# Shaping a minibinder against SecA

The target is SecA from Symmachiella, the ATP-driven subunit of the preprotein translocase. The sequence used here may cover just one domain.

Target sequence: MGLWDMLFGGGCPASVDVSGDHIWMSHAAKFHGIGRQLTETGDSAGVLLIAHFDETLAQLDAITAADHFNVPVHAILAQDLSTDIAIRWRMEQTATIDLIVADRHPLWSVDGELLQFAGELPCRCRVAYHQSLQDPLVKRFTGAWLEPMLEQMGMKADEAISSPLVSKRIKAMQKRIEAKAFGNHRAASATEWFELNFPES

The site is a largely helical hydrophobic patch bordered by loops and charged residues. A 74-residue minibinder is modelled against it.

Starting binder: MSEDEESERRFLFGMIGFANGNPELLERILDDFFGEDLDEDDREYIELIREVHRDPTEDSIERFDEFIREYISR

Computed backbone of the complex, before any changes:
């Protein structure tokens, strides 16, 4: 548990506005949705596209290379975040920066370090999380009923779920994983992370 | 109704519809989704879902919808 969680009881700083998770039907739909969101950030001073894993970062890099955007856009690993970006982008107290996070880390405490970073910036931050049904973390709280159910209710391939209750279930799973993980060895993907750090059987 | 309220409602009614009057299937879905370590809000959600599944009246659905609105506004 980080100092931030202890001080704010799992909340966030006043300068940081966190929306819930957008849960996309597929991996491809997730990155397409992120790309579309980037063309629609009219009041942002800049966007950080954040990944916890190299495979996610590679997809984000492809997005930034494929088009031109109305604002500065930078893809980066969460572990490489530094307040030096504030100097480079000339961030001021009245500016708003968007942090678009394209996966969640399996460990709640590691994921929470992102919000600490956001609170240390000299500007306002909006944080949005994107995941998919194909992400290993999301798969851990869903059963064989989920895909047939989504099909029956008419979910389209390019839709996302934005349920606060689903976000709560993801947090509960992250905390359970943290209680059982035996390390945090660096991995290129969430799948590899579980292989290296979590007692699967 | 906000976009989050609509999305949450749609997701939960998806569970109810998929269970289609089968309480044993509903319980398996709820166990998978909610898991263990339930807090007070989780328990109330579960009871309201059970109620709507068992008896989908204007009354049970309105109590369900009111809880969603209250939960999201927290």
């Amino acid at each position: 548990m980080g100092l931030w969680d202890m001080l704010f009881g799992g909340g966030c700083p006043a300068s940081v506005d966190v929306s819930g998770d957008h849960i996309w039907m597929s991996h491809a739909a997730k990155f397409h949705g992120i790309g579309r969101q980037l063309t629609e950030t009219g009041d942002s001073a800049g966007v950080l596209l954040i990944a916890h894993f190299d495979e996610t970062l590679a997809q984000l890099d492809a997005i930034t290379a494929a088009d031109h955007f109305n604002v500065p856009v930078h893809a980066i690993l969460a572990q490489d975040l530094s307040t030096d970006i504030a100097i480079r982008w000339r961030m001021e107290q009245t500016a708003t920066i968007d942090l678009i996070v394209a996966d969640r880390h399996p460990l709640w405490s590691v994921d929470g370090e992102l919000l600490q970073f956001a609170g240390e910036l000299p500007c306002r931050c909006r944080v949005a999380y994107h995941q998919s049904l194909q992400d290993p973390l999301v798969k851990r709280f869903t059963g064989a009923w989920l895909e047939p159910m989504l099909e029956q209710m008419g979910m389209k391939a390019d839709e996302a779920i934005s349920s606060p209750l689903v976000s709560k279930r993801i947090k509960a799973m992250q905390k359970r994983i943290e209680a059982k993980a035996f390390g945090n060895h660096r991995a290129a993907s969430a799948t590899e992370w579980f292989e290296l750090n979590f007692p699967e059987s | 109704m906000s976009e989050d309220e609509e999305s949450e409602r749609r997701f939960l009614f998806g569970m109810i519809g998929f269970a289609n009057g089968n309480p044993e299937l509903l319980e398996r879905i709820l166990d998978d989704f909610f898991g263990e370590d339930l807090d007070e809000d989780d328990r109330e959600y579960i009871e309201l879902i059970r109620e709507v599944h068992r008896d989908p009246t204007e009354d049970s659905i309105e109590r369900f919808d009111e809880f969603i609105r209250e939960y999201i506004s927290r």

Target residues F141, W145, L146, M149, I161, P164, L165 and V166 provide much of the oily surface, with Q152, E159, S162, S163, K168 and R169 offering polar partners. All structures and all shifts in binding described here come from computation, with no experiment to confirm them. Each mutant is built from and compared with the working design, the best so far, and substitution positions always refer to the binder.

## The first helix and its neighbours

What happens with E to W at position 8 and F to W at position 18, both in helix 1?

Result: Computed binding goes down. Binder E8 hydrogen-bonds to target S163 and the backbone of L165, whereas W8 only packs against target I161, S163 and V166. Binder W18 reaches target Q152 but lacks the contact F18 makes with target W145, and binder D4 and S7 switch hydrogen-bond partners. Either substitution could be responsible, and neither is kept.

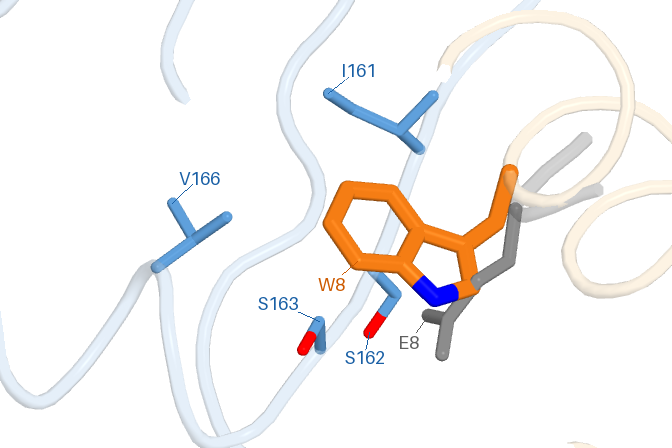
E to W at position 8 near target I161, S163 and V166, with the old binder laid onto the new pose, the old side chain gray, the new one orange and target residues blue. The close-ups each come from a single predicted structure, whose polar contacts are dashed; some don't hold up in repeat predictions, and the text doesn't count them.

How does the binder fare with R to I at position 10 and, in helix 3, D to E at position 42?

Result: The predicted loss is large, and the mutant cannot be placed reliably on the target. In the working design, binder R10 lies against target M153 and forms a salt bridge with E159, while binder D42 pairs with target K168 and R169. Isoleucine removes one charge and glutamate moves another, so both anchors may be disturbed.

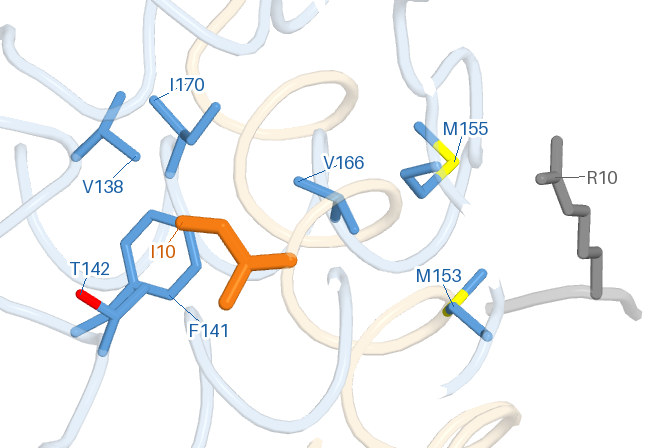
R to I at position 10, laid onto the earlier design's pose, with target residues including M153 and M155.

What about D to E at position 4 with G to D at position 17, at opposite ends of helix 1?

Result: The pair is predicted to boost binding and enters the working design. Binder E4 still rests on target P164 but lacks the hydrogen bond D4 makes to target S162. Binder D17 preserves a backbone hydrogen bond to target Q152, and binder S7 gains one to the backbone of target S163. These small shifts do not reveal which substitution helps.

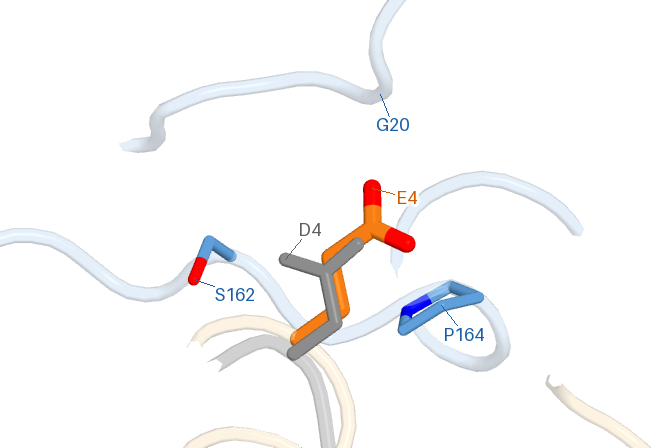
D to E at position 4 beside target G20, S162 and P164.

## The hydrophobic patch

What follows from F to W at position 11 in helix 1 and F to Y at position 33 in helix 2?

Result: This mutant scores below the working design. Both binder phenylalanines sit among nonpolar target residues. Both replacements lose target W145, and Y33 also loses target V166. A larger ring or an added hydroxyl may fit this surface poorly, though their effects cannot be separated.

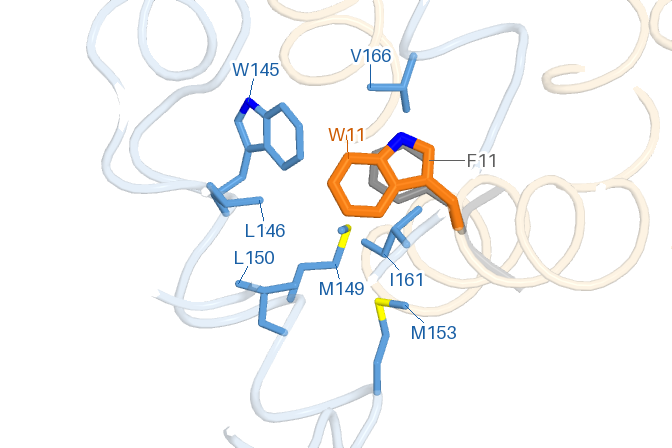
F to W at position 11 among target W145, L146, M149, I161 and V166.

Does L to Y at position 12, in helix 1, change anything?

Result: It is predicted to diminish binding. Tyrosine touches target L165 just as leucine does, but its neighbours slip: binder S7 loses its bond to target S163, binder E8 leaves target P164, and binder F11 leaves target L146. The bulkier ring may nudge the helix out of place.

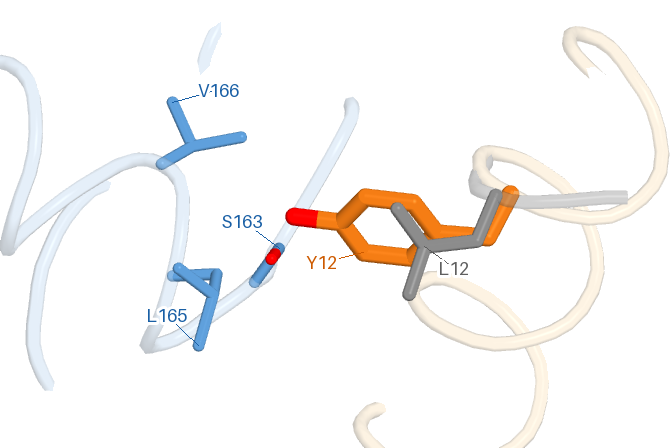
L to Y at position 12 near target S163, L165 and V166.

What does Y to F at position 71 do in helix 4?

Result: Computed binding stays about level, and tyrosine remains. Without its hydroxyl, the ring still covers target P164 and L165 and adds K168, while helix 1 sheds contacts with target S163 and L146. The hydroxyl appears dispensable.

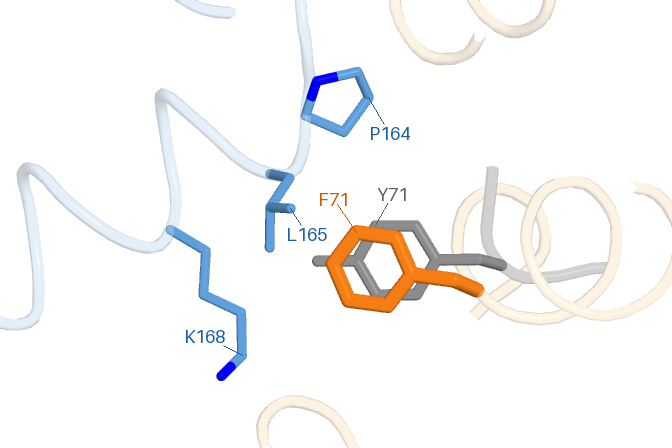
Y to F at position 71 beside target P164, L165 and K168.

How does R to L at position 10 combine with F to Y at position 33?

Result: The mutant scores far below the working design, with no dependable bound arrangement to inspect. Leucine cannot reproduce the salt bridge to target E159. Since the earlier mutant carrying Y33 holds a pose, losing binder R10 plausibly adds to the damage, although neither substitution is tested alone.

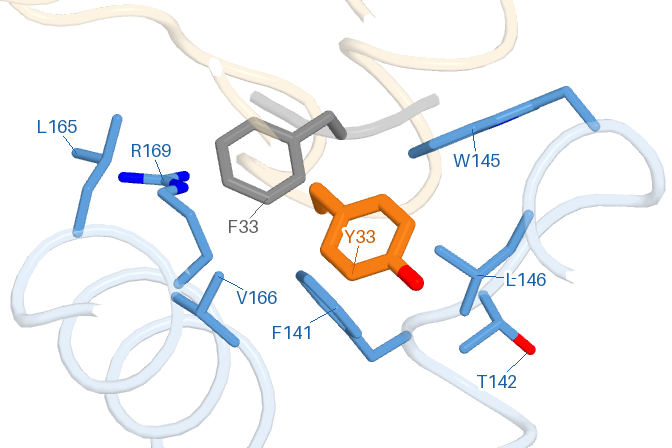
F to Y at position 33, laid onto the earlier design's pose, among target F141, W145, L165, V166 and R169.

## Polar residues along helix 1

What comes of D to N at position 17?

Result: Predicted binding is essentially unchanged, so D17 stays. The hydrogen bond to target Q152 uses the binder's backbone and survives the swap, and the negative charge seems to matter little here.

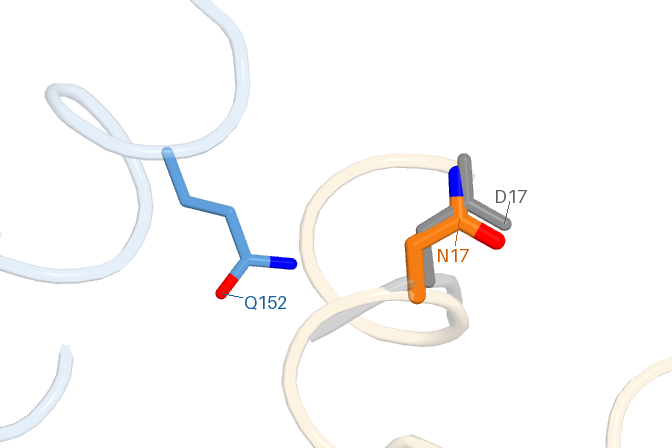
D to N at position 17 next to target Q152.

And E to Q at position 3 together with R to A at position 10?

Result: This is a predicted loss. Binder E3 only grazes target H22 and S162, so Q3 gives up little by having no stable contact. Alanine at position 10, however, forfeits the salt bridge to target E159 and scarcely reaches M153, making it the likelier cause. Binder S7 and Y71 also lose contacts.

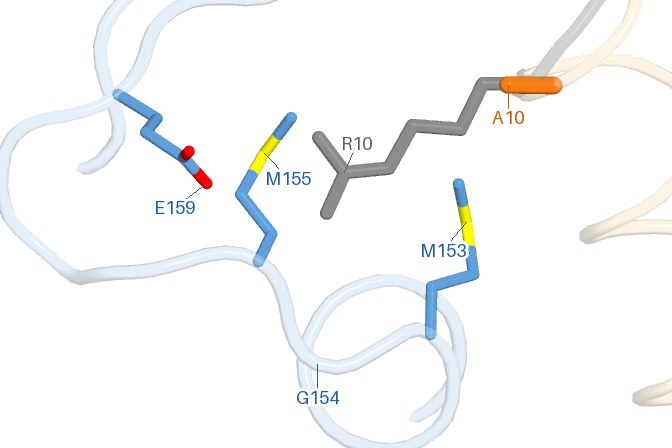
R to A at position 10 near target M153, M155 and E159.

## Around target P164

How does I to V at position 72, in helix 4, turn out?

Result: Computed binding goes up, and V72 joins the working design. Valine is one carbon smaller than isoleucine, and both lean on target P164. It may fit more comfortably, but the contacts do not explain the predicted gain.

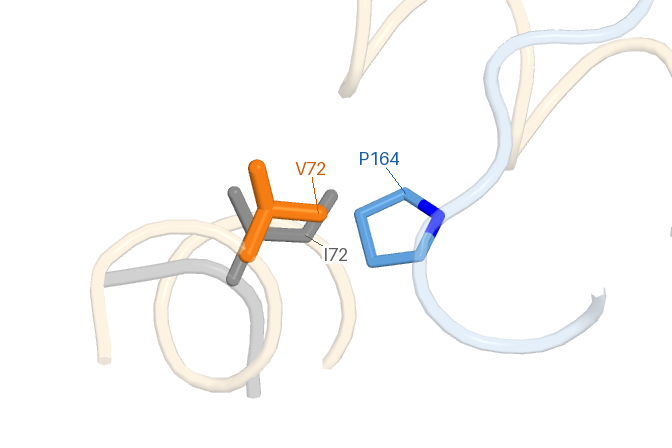
I to V at position 72 against target P164.

What is the effect of E to A at position 4 with V to A at position 72?

Result: Together they are predicted to diminish binding. In the current working design, E4 and V72 both touch target P164, and E4 also hydrogen-bonds to the backbone of target G20. Binder A4 merely brushes the target, and A72 has no lasting contact. Alanine is probably too short at one or both positions.

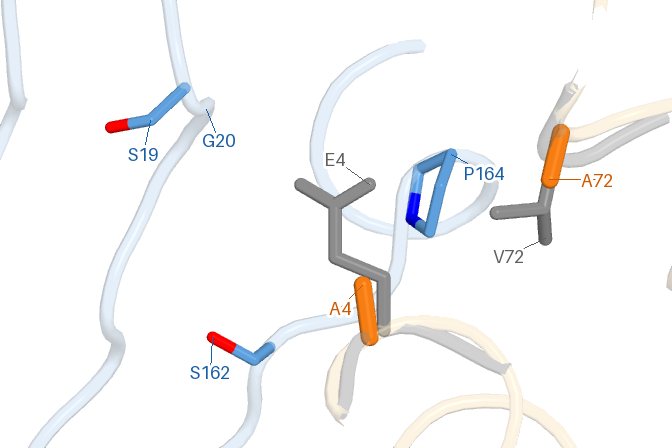
E to A at position 4 and V to A at position 72, with target S19, G20, S162 and P164.

Where does N to K at position 20, in a loop, lead when paired with Y to F at position 71?

Result: The mutant scores about even with the working design and is set aside. Neither residue at binder position 20 engages the target steadily. Binder F71 again adds target K168, while binder F11 loses target L146 and binder F33 loses target W145, perhaps an even trade.

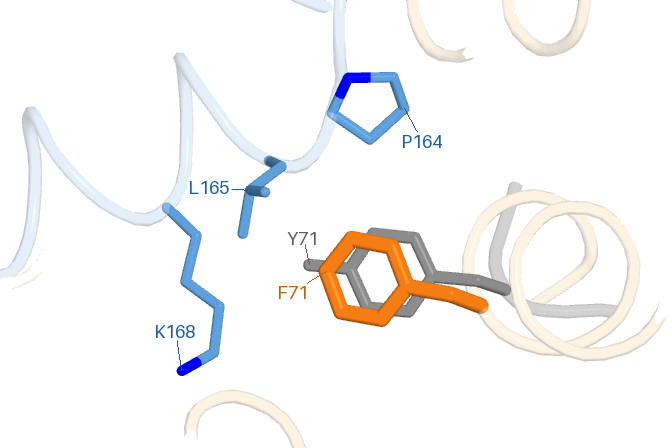
Y to F at position 71 with target P164, L165 and K168.

## The rim of the interface

What happens with E to P at position 36, in the loop after helix 2?

Result: Computed binding holds steady, and E36 is retained. Glutamate skims target R169, and proline skims target R169 and R176. The loop apparently tolerates a stiffer, uncharged residue at a position so lightly engaged.

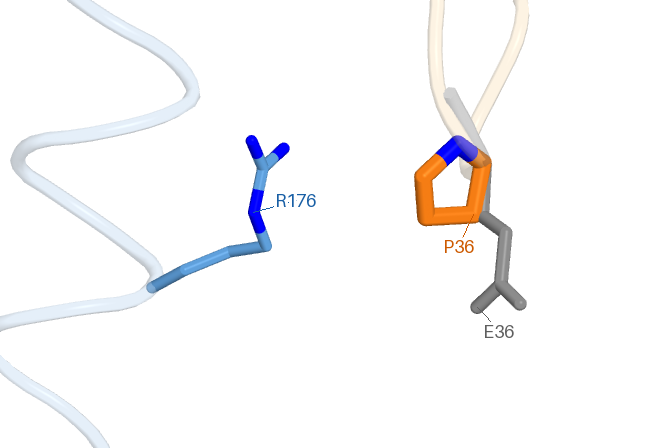
E to P at position 36 near target R176.

How does E to Q at position 3 behave alone?

Result: There is no appreciable predicted change, and it is not adopted. Glutamine keeps a faint contact with target S162 and drops the one with H22. This supports the inference that removing binder R10 drives the predicted loss in the earlier pairing.

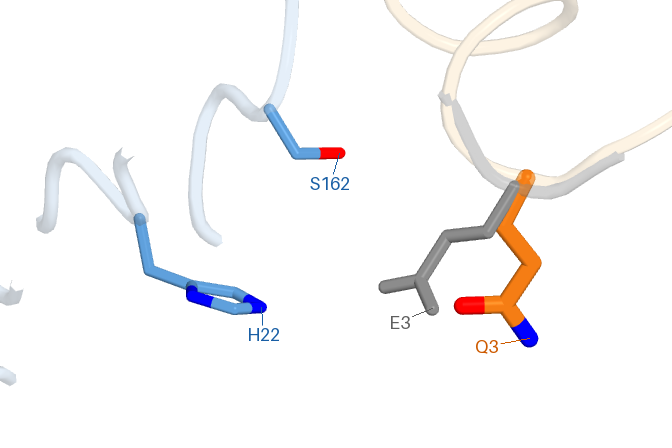
E to Q at position 3 near target H22 and S162.

## Facing target W145 and M149

What do G to F at position 14 in helix 1 and F to I at position 33 in helix 2 produce?

Result: Computed binding falls sharply, and no trustworthy pose emerges. Binder G14 lies close to target M149 and M153, where a ring may have no room. Isoleucine may also fail to span the surface that binder F33 covers, from target F141 to R169. Either or both could account for the fall.

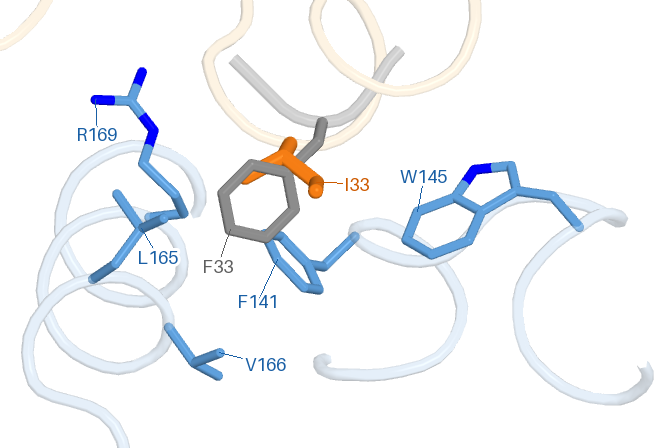
F to I at position 33, laid onto the earlier design's pose, among target F141, W145, L165, V166 and R169.

What about F to R at position 18, in helix 1?

Result: The mutant scores below the working design. Arginine still lies along target P148 and M149 but loses W145, as tryptophan does at this position. Binder R10 gains a hydrogen bond to the backbone of target M153, while the backbone of binder F34 loses one to target R169. Phenylalanine's contact with target W145 may be what both replacements miss.

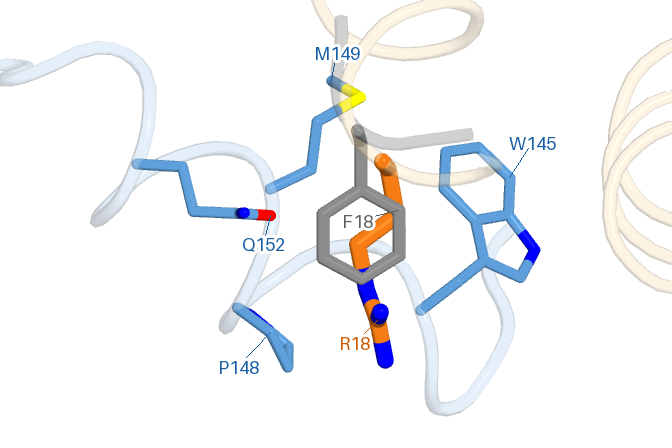
F to R at position 18 beside target W145, P148, M149 and Q152.

## What this site wants from a binder

The best design carries D to E at position 4, G to D at position 17 and I to V at position 72. Its predicted binding is far above that of the start, and its interface is modelled with confidence.

Final binder: MSEEEESERRFLFGMIDFANGNPELLERILDDFFGEDLDEDDREYIELIREVHRDPTEDSIERFDEFIREYVSR

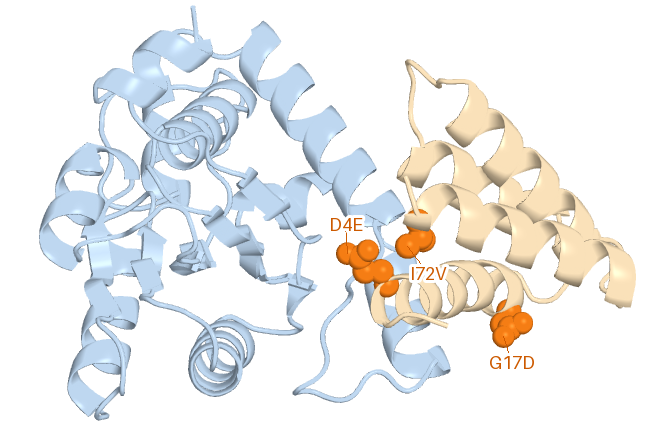
The whole final complex, with the target pale blue, the binder pale orange and the substituted side chains E4, D17 and V72 as orange spheres.

The predictions favor a closely fitted hydrophobic centre: binder phenylalanines at 11, 18 and 33 around target W145, M149 and V166, and leucine at 12 against target L165. Beside target P164, they favor valine at 72 and accept tyrosine or phenylalanine at 71.

Around that centre they favor matched polar partners, with binder R10 facing target E159, binder E8 bonding to target S163 and L165, and binder E4 reaching target G20. Binder D39 and D42 meet the positive patch at target K168 and R169, though their individual contributions are untested. Positions 3, 17, 20 and 36 appear more forgiving.

The predictions argue against removing the arginine at 10, adding bulk at 12 or placing arginine at 18. On the weaker evidence of paired substitutions, they also discourage large rings at 8 and 14, replacing the phenylalanines at 11 and 33, and trimming 4 and 72 to alanine.